The target here was the addiction module antidote protein of the HigA family, from bacteria.

Target sequence: MIPKERRPTHPGEILLEEFLKPMGMSQVELARKMKVPIQRINTLINGKRDMTAETAVLLSAVLKTSPEFWMNLQVANDL

The binder was a nanobody, a single antibody domain that reaches its target mostly through three loops, CDR1, CDR2 and CDR3.

Starting binder sequence: QVQLVESGGGVVQPGRSLRLSCAASGSFFIVIISGWYRQAPGKQRELVASIDRVGTRTNYADSVKGRFTISRDNSKNTMYLQMNSLKPEDTAVYYCYAYGLSIDSSGVVYGEDYWGQGTQVTVSS

Co-folded model of the target and the binder:
Amino acid sequence: MIPKERRPTHPGEILLEEFLKPMGMSQVELARKMKVPIQRINTLINGKRDMTAETAVLLSAVLKTSPEFWMNLQVANDL
Amino acid sequence: QVQLVESGGGVVQPGRSLRLSCAASGSFFIVIISGWYRQAPGKQRELVASIDRVGTRTNYADSVKGRFTISRDNSKNTMYLQMNSLKPEDTAVYYCYAYGLSIDSSGVVYGEDYWGQGTQVTVSS
């Protein structure tokens, strides 16, 4: 769970803390399901890479979200 | 605000089946994990079954494995518990449960637990 004191929250942190961990899915498994190199997942989670439209689409297919969810998180983070 | 509403409880004889439903409603709600808990009189609330957002990772209490099946229909935002071969020891109030994400007015994302009001299941001859 992410403490309420943080503002704004990077999409990579949401991905790790609120999706992967509660679901029991590893970064390796996610990368495999998305068919991307593990480095793309790791750098996104560590905040070294922004969420892109391509990545949002791939994430949405695997995690059953909308792509807009991830893009909205990126927009909120940039403000 | 997020609301979880259970239905499908009732009184049945041993060996019969029931199907519980849990409908989720509310704005700005994303479910990560959901499931069913139950509480018999004088006992602690216990996990019965859980299912992740994708619908492929499930978990069951040992006492219900092989008899109960959790599932979800994302198009209806509804979760189900199919309860077969019911036994008197399955008698309890069943609560649907969800862990999901909310966003406050400052744009901060946080996780929350949501509980239904409960539906009574009674298995007796």
């Amino acid at each position: 769970m992410i403490p309420k004191e943080r503002r704004p929250t990077h999409p990579g942190e949401i991905l790790l803390e609120e999706f992967l961990k509660p679901m029991g899915m590893s970064q390796v498994e996610l990368a495999r399901k998305m068919k991307v190199p593990i480095q793309r997942i790791n750098t996104l989670i560590n905040g070294k890479r922004d969420m892109t439209a391509e990545t949002a689409v791939l994430l949405s297919a695997v995690l059953k979200t909308s792509p807009e969810f991830w893009m909205n998180l990126q927009v909120a983070n940039d403000l | 605000q997020v609301q979880l509403v259970e239905s499908g409880g009732g009184v049945v004889q041993p060996g019969r089946s029931l199907r519980l439903s849990c409908a989720a409603s509310g704005s700005f709600f994303i479910v990560i994990i959901s499931g069913w808990y139950r509480q018999a009189p004088g006992k602690q609330r216990e996990l019965v079954a859980s299912i992740d957002r994708v619908g492929t990772r499930t978990n069951y209490a040992d006492s219900v494995k092989g008899r109960f099946t959790i599932s979800r229909d994302n198009s209806k935002n509804t979760m189900y518990l199919q309860m077969n071969s019911l036994k008197p020891e399955d008698t309890a109030v069943y609560y649907c449960y969800a862990y999901g994400l909310s966003i406050d007015s400052s744009g901060v994302v946080y996780g929350e637990d949501y509980w239904g009001q409960g539906t009574q299941v009674t298995v007796s001859s």

Residues were numbered sequentially along each chain shown, not by an antibody scheme.

The site posed a mixed chemical problem. Its middle was greasy: Phe19, Pro22, Met23, Leu63 and Phe69 of the target offered surfaces that wanted to be buried. Around them sat charges, with Glu18 and Glu29 on the acidic side and Arg6, Lys33 and Lys64 on the basic side. A binder had to cover the first group without leaving the second unsatisfied. The starting nanobody set CDR1 isoleucines against the greasy patch, and CDR2 combined a hydrophobic valine with two arginines. Every complex discussed here was a computed model, and every verdict on binding was read from those models; nothing was measured at the bench.

## Candidate 1: Ile32 to Arg, Arg53 to Asp

Binding of the target by this binder after Ile32 to Arg and Arg53 to Asp was predicted to deteriorate, so the baseline stayed as it was. In the baseline, Ile32 in CDR1 lay against target Phe19 and Pro22, while the side chain of Arg53 in CDR2 hydrogen-bonded to the backbone of target Leu63 and Lys64. The model of the double mutant gave no reliable placement for either new residue. A likely reason is that a charge replaced a greasy contact at 32, while 53 lost its arginine, but the pair was not separated.

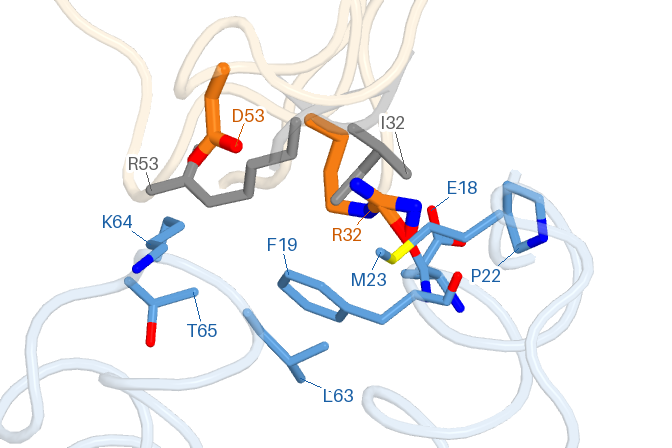
Binder mutations Ile32 to Arg and Arg53 to Asp, near target Phe19, Pro22, Leu63 and Lys64, with old side chains in gray, new ones in orange and target residues in blue. Only one of the repeated predictions is pictured each time, with dashes for its possible hydrogen bonds; the discussion ignores those that don't recur across predictions.

## Candidate 2: Val54 to Ile, Thr56 to Glu

With Val54 to Ile and Thr56 to Glu in place, the binder was predicted to outbind the running best, and it became the new baseline. Both positions are in CDR2. Val54 had touched target Met23 and Leu63; Ile54 kept both and added Lys64. Thr56 had no steady partner, whereas Glu56 formed a salt bridge with target Lys33, despite sitting near the like-charged Glu29. Elsewhere, binder Ile32 gained Met23 and Tyr99 gained Pro22. More greasy surface at 54 and an opposite charge for Lys33 probably both helped, though their shares are unknown.

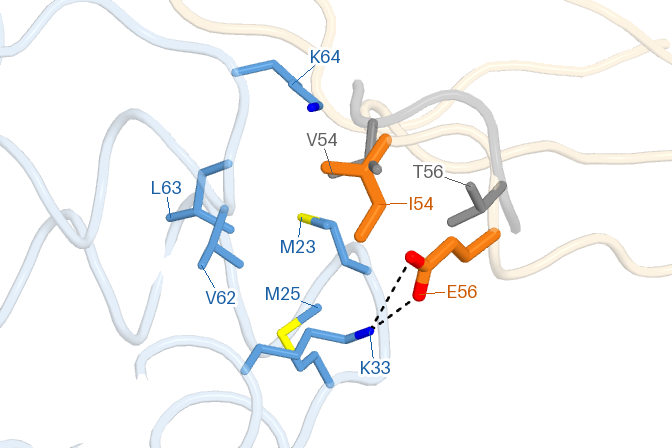
Binder mutations Val54 to Ile and Thr56 to Glu, near target Met23, Lys33, Leu63 and Lys64.

## Candidate 3: Asp52 to Tyr

With Asp52 to Tyr, the predicted affinity of the binder for the target fell sharply, and the baseline was kept. Asp52, in CDR2, had rested against target Met23. The modelled position of Tyr52 could not be trusted, so no new contact can be read from it. This was a single mutation, so the loss belongs to it. Tyrosine is much bulkier than aspartate, and the likeliest reading is that this spot had little room for it.

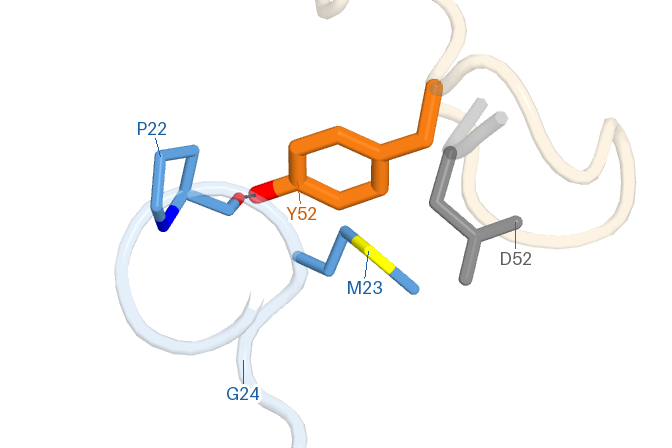
Binder mutation Asp52 to Tyr, near target Pro22, Met23 and Gly24.

## Candidate 4: Phe28 to Asn, Gly107 to Ala, Val108 to Thr, Gly111 to Ser

Binding of the target by this binder after these four mutations was predicted to improve, and all four were carried forward. Asn28 in CDR1, like Phe28 before it, had no steady target contact. In CDR3, Ala107 came only marginally near Asn72, Leu73 and Ala76 of the target, and Thr108 held target Arg6 more loosely than Val108 had. Binder Val109 also lost its contact with Leu73. The clearest gain was a hydrogen bond between the backbones of Ser111 and target Lys4, where Gly111 had only brushed Glu18. That bond may have contributed, but the contacts do not show which mutation mattered.

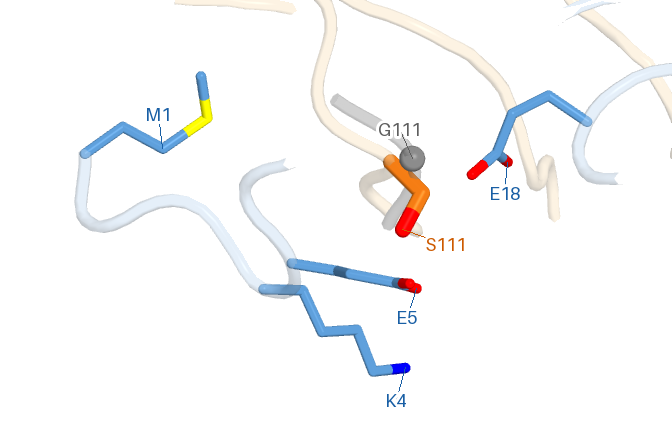
Binder mutation Gly111 to Ser, near target Lys4 and Glu18.

## Candidate 5: Ile32 to Val, Ile33 to Val

With Ile32 to Val and Ile33 to Val in place, the binder was predicted to match the running best, and the baseline was left alone. These CDR1 neighbours both faced the greasy patch. Val32 kept target Phe19 and Met23 but lost Pro22; Val33 kept Pro22 and Met23. Valine is one carbon smaller than isoleucine and just as nonpolar, which probably explains why so little changed.

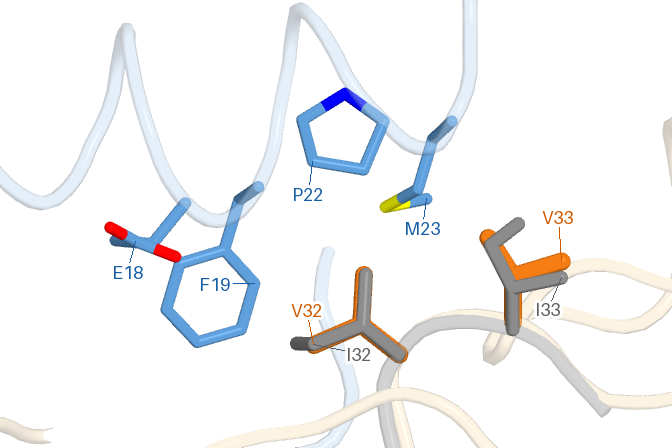
Binder mutations Ile32 to Val and Ile33 to Val, near target Phe19, Pro22 and Met23.

## Candidate 6: Arg53 to Ile, Glu56 to Asp, Ala107 to Gly, Ser111 to Arg

With these four mutations, the predicted affinity of the binder for the target fell, and none was kept. Ile53 touched target Met23 and Lys64 but gave up the hydrogen bonds that Arg53 had made to the backbone of Leu63 and Lys64. Asp56 preserved the salt bridge with Lys33, Gly107 still made only marginal contact, and Arg111 gained a salt bridge with Glu18 in place of the backbone bond to Lys4. Binder Arg57 also picked up Met25. Losing the polar contacts of Arg53 may have outweighed these gains, but the group was never split.

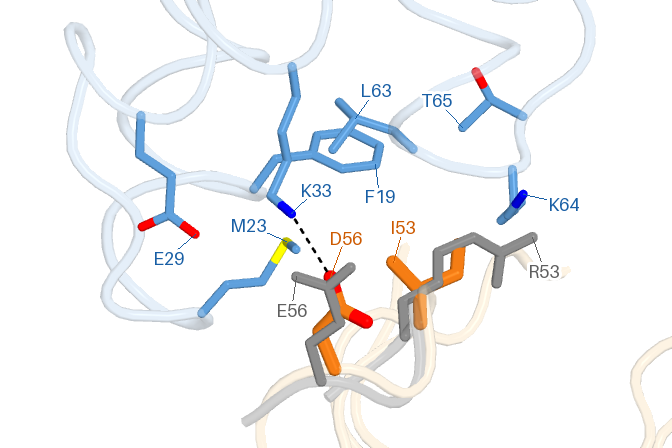
Binder mutations Arg53 to Ile and Glu56 to Asp, near target Met23, Lys33, Leu63 and Lys64.

## Candidate 7: Ile32 to Val

Binding of the target by this binder after Ile32 to Val alone was predicted to remain comparable, and the baseline did not change. Val32 again touched target Phe19 and Met23 without the Pro22 contact that Ile32 had made. The slightly smaller side chain evidently still covered enough of the patch in the model.

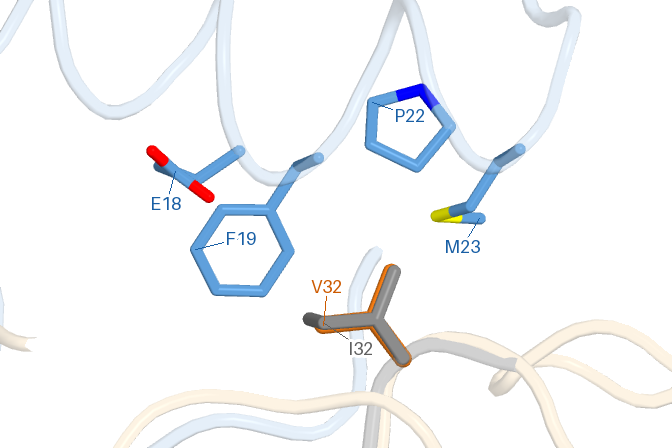
Binder mutation Ile32 to Val, near target Phe19, Pro22 and Met23.

## Candidate 8: Ile54 to Asp, Tyr114 to Leu

With Ile54 to Asp and Tyr114 to Leu in place, the binder was predicted to underperform the running best, so both were dropped. Asp54 kept target Met23 and formed a salt bridge with Lys33, but lost Leu63, which binder Arg53 now touched instead. Binder Arg57 lost its packing on Gly24, and Glu56 moved out of range of Glu29. Position 114, in CDR3, had no steady target contact before or after. Putting a charge where a greasy side chain had been is the likelier cause, although Tyr114 to Leu was not tested separately.

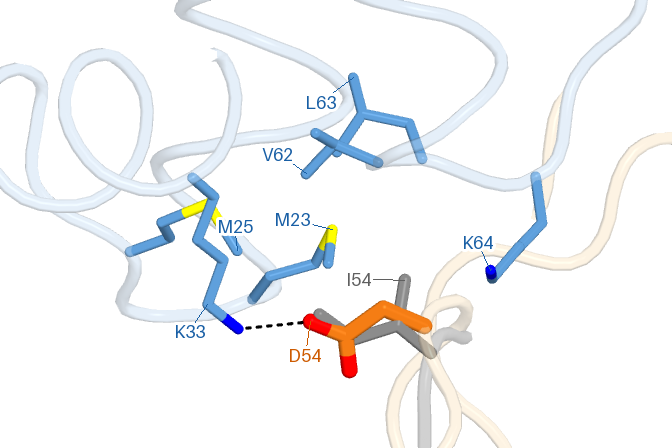
Binder mutation Ile54 to Asp, near target Met23, Lys33 and Leu63.

## Candidate 9: Ile32 to Val, Ile33 to Asp, Asp52 to Tyr, Ser102 to Asn

With these four mutations, the predicted affinity of the binder for the target dropped a long way, and the baseline held. None of the new side chains could be placed with confidence. Two had precedents: Ile32 to Val had changed little by itself, while Asp52 to Tyr had been strongly unfavorable. The tyrosine may therefore account for much of the loss. Ile33 to Asp also put a charge against target Pro22 and Met23, but its share is unknown, as is that of Asn102 in CDR3.

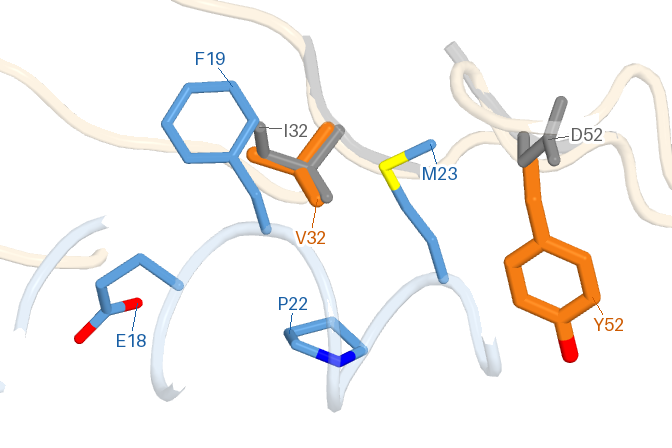
Binder mutations Ile32 to Val and Asp52 to Tyr, laid onto the earlier design's pose near target Phe19, Pro22 and Met23.

## Candidate 10: Ile103 to Leu

Binding of the target by this binder after Ile103 to Leu was predicted to remain comparable, and the baseline was retained. Ile103, in CDR3, had rested on target Phe69, and Leu103 did the same. Both side chains are nonpolar and equal in size, which fits the result. The model also lost the salt bridge between binder Arg57 and target Glu29, with no visible penalty overall.

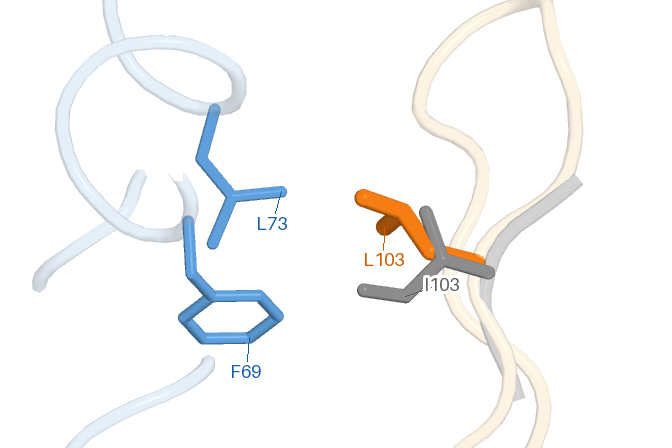
Binder mutation Ile103 to Leu, near target Phe69 and Leu73.

## Candidate 11: Ile30 to Phe, Arg57 to Phe, Asp104 to Glu, Ser106 to Tyr

With these four mutations in place, the binder was predicted to underperform the running best by a wide margin, and all were discarded. Ile30 in CDR1 had covered target Phe19 and Phe69. Arg57 in CDR2 had paired with Glu29 and hydrogen-bonded to the backbone of Met23 and Gly24. In CDR3, Asp104 had no steady contact and Ser106 only grazed Ala76. No replacement had a dependable position. Phenylalanine cannot supply the charge of Arg57, a plausible part of the loss, but four changes at once leave the cause open.

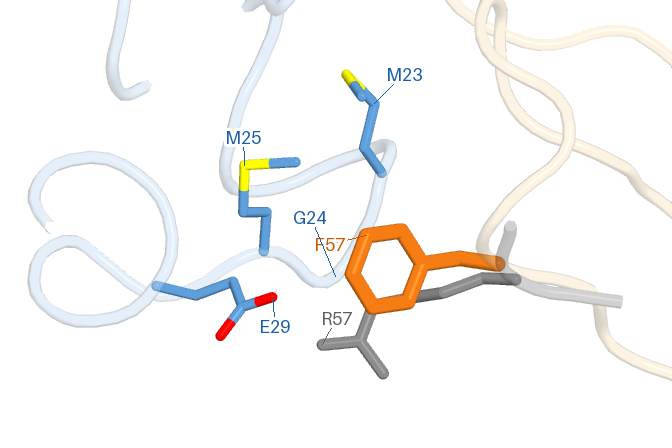
Binder mutation Arg57 to Phe, near target Met23, Gly24 and Glu29.

## Candidate 12: Ile33 to Val

With Ile33 to Val, the predicted affinity of the binder for the target stayed where it was, and so did the baseline. Val33 rested on target Pro22 and Met23, exactly as Ile33 had. Trimming one carbon from a nonpolar side chain appeared to be tolerated here too.

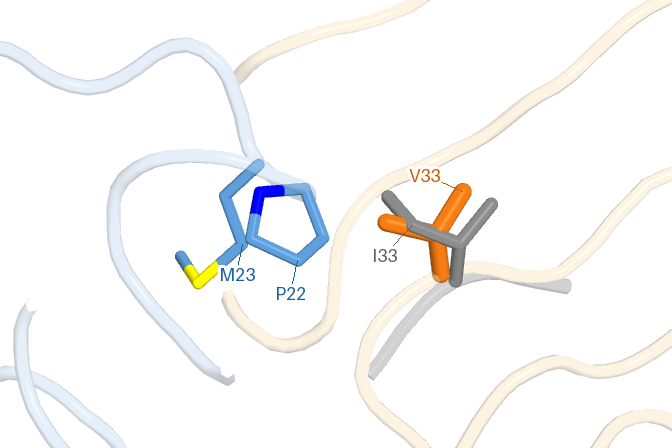
Binder mutation Ile33 to Val, near target Pro22 and Met23.

## Candidate 13: Ser106 to Arg, Glu112 to Asp

Binding of the target by this binder after Ser106 to Arg and Glu112 to Asp was predicted to improve, and both mutations joined the baseline. Yet Arg106 in CDR3 only grazed target Ala76, as Ser106 had, and position 112 lacked a steady target contact throughout. The contacts do not explain the gain.

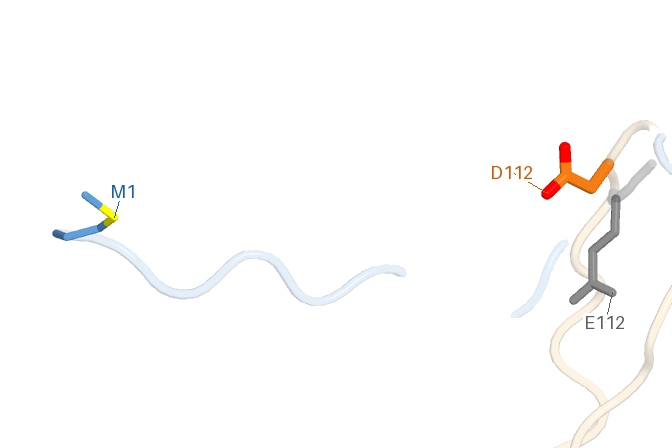
Binder mutation Glu112 to Asp, near target Met1.

## Candidate 14: Val31 to Leu

With Val31 to Leu in place, the binder was predicted to outbind the running best, and Leu31 was carried forward. This CDR1 residue had no steady target contact in either form. The mutation was made alone, so the gain is its own, but the interface offers no reason for it.

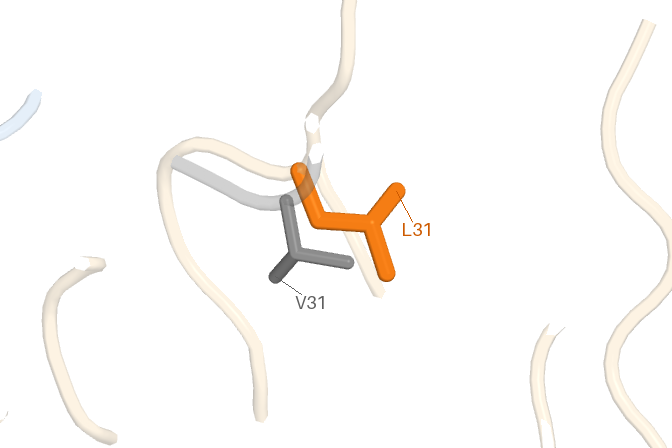
Binder mutation Val31 to Leu, with no target residue close enough to be drawn.

## Candidate 15: Ile32 to Leu

With Ile32 to Leu, the predicted affinity of the binder for the target fell steeply, and Ile32 was kept. Leu32 held on to target Phe19 but lost Pro22 and Met23, and binder Asp52 lost Met23 as well. Leucine matches isoleucine in size and greasiness but branches one carbon further out. Since valine, which branches where isoleucine does, had been tolerated, side-chain shape probably mattered here.

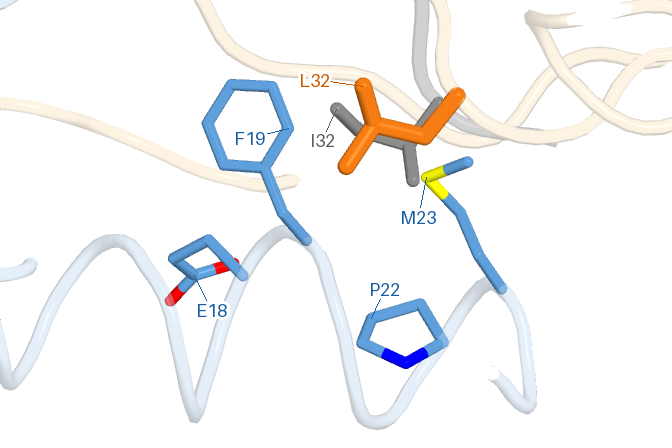
Binder mutation Ile32 to Leu, near target Phe19, Pro22 and Met23.

## Candidate 16: Ile54 to Tyr, Ile103 to Trp

Binding of the target by this binder after Ile54 to Tyr and Ile103 to Trp was predicted to deteriorate badly, and the baseline stood. Tyr54 exchanged target Met23 and Leu63 for Lys33 and Val62. Trp103 stayed on Phe69, and binder Ile30 gained Thr65. Losing the greasy contacts at 54 may have hurt, but the larger Trp103 cannot be cleared of blame.

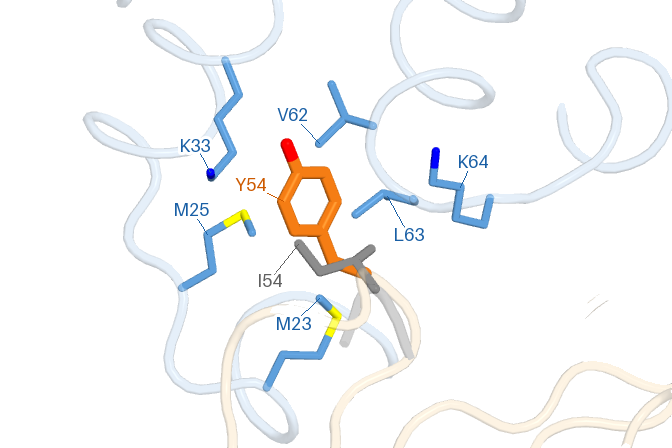
Binder mutation Ile54 to Tyr, near target Met23, Lys33, Val62 and Leu63.

## The design that came out on top

The overall best was the baseline set by Val31 to Leu, which also carried the mutations kept from candidates 2, 4 and 13. It was predicted to bind far better than the starting nanobody.

Final binder sequence: QVQLVESGGGVVQPGRSLRLSCAASGSNFILIISGWYRQAPGKQRELVASIDRIGERTNYADSVKGRFTISRDNSKNTMYLQMNSLKPEDTAVYYCYAYGLSIDSRATVYSDDYWGQGTQVTVSS

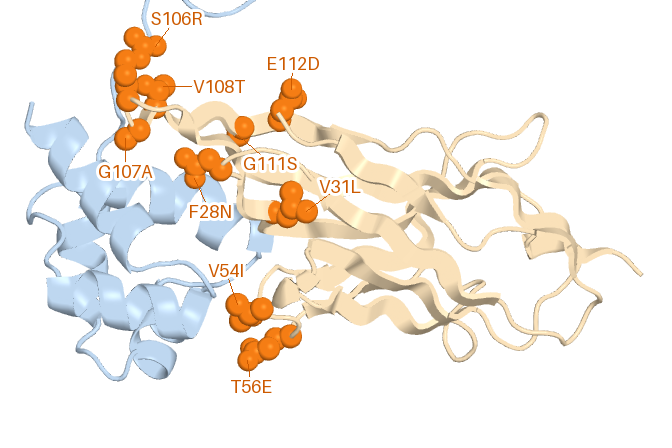
The whole final complex, with the target in pale blue, the binder in pale orange, and side chains that differ from the start as orange spheres.

## What this target wants from a binder

The predictions favored a greasy CDR1 against Phe19, Pro22 and Met23 of the target. Binder positions 32 and 33 accepted isoleucine or valine, but leucine at 32 was strongly disfavored. Position 103 accepted isoleucine or leucine against Phe69.

In CDR2, Asp52 was best left alone, since tyrosine there was costly by itself. Isoleucine looked best at 54, over Met23 and Leu63, although each change there came with a partner. Glu56 suited Lys33, Arg53 suited the backbone of Leu63 and Lys64, and Arg57 suited Glu29 and nearby backbone. Support for these three also came only from combined mutations, and the Arg57 salt bridge once vanished from a model without apparent cost.

What the predictions advised against was bulk at 52 and, less certainly, charge at 32, 33 or 54. Some gains, at 31 and in the pair at 106 and 112, came without any contact to explain them, so they are better treated as observations than as rules. Tyr99, Leu101 and Val109 also touched the target but were never varied, so their importance remained untested.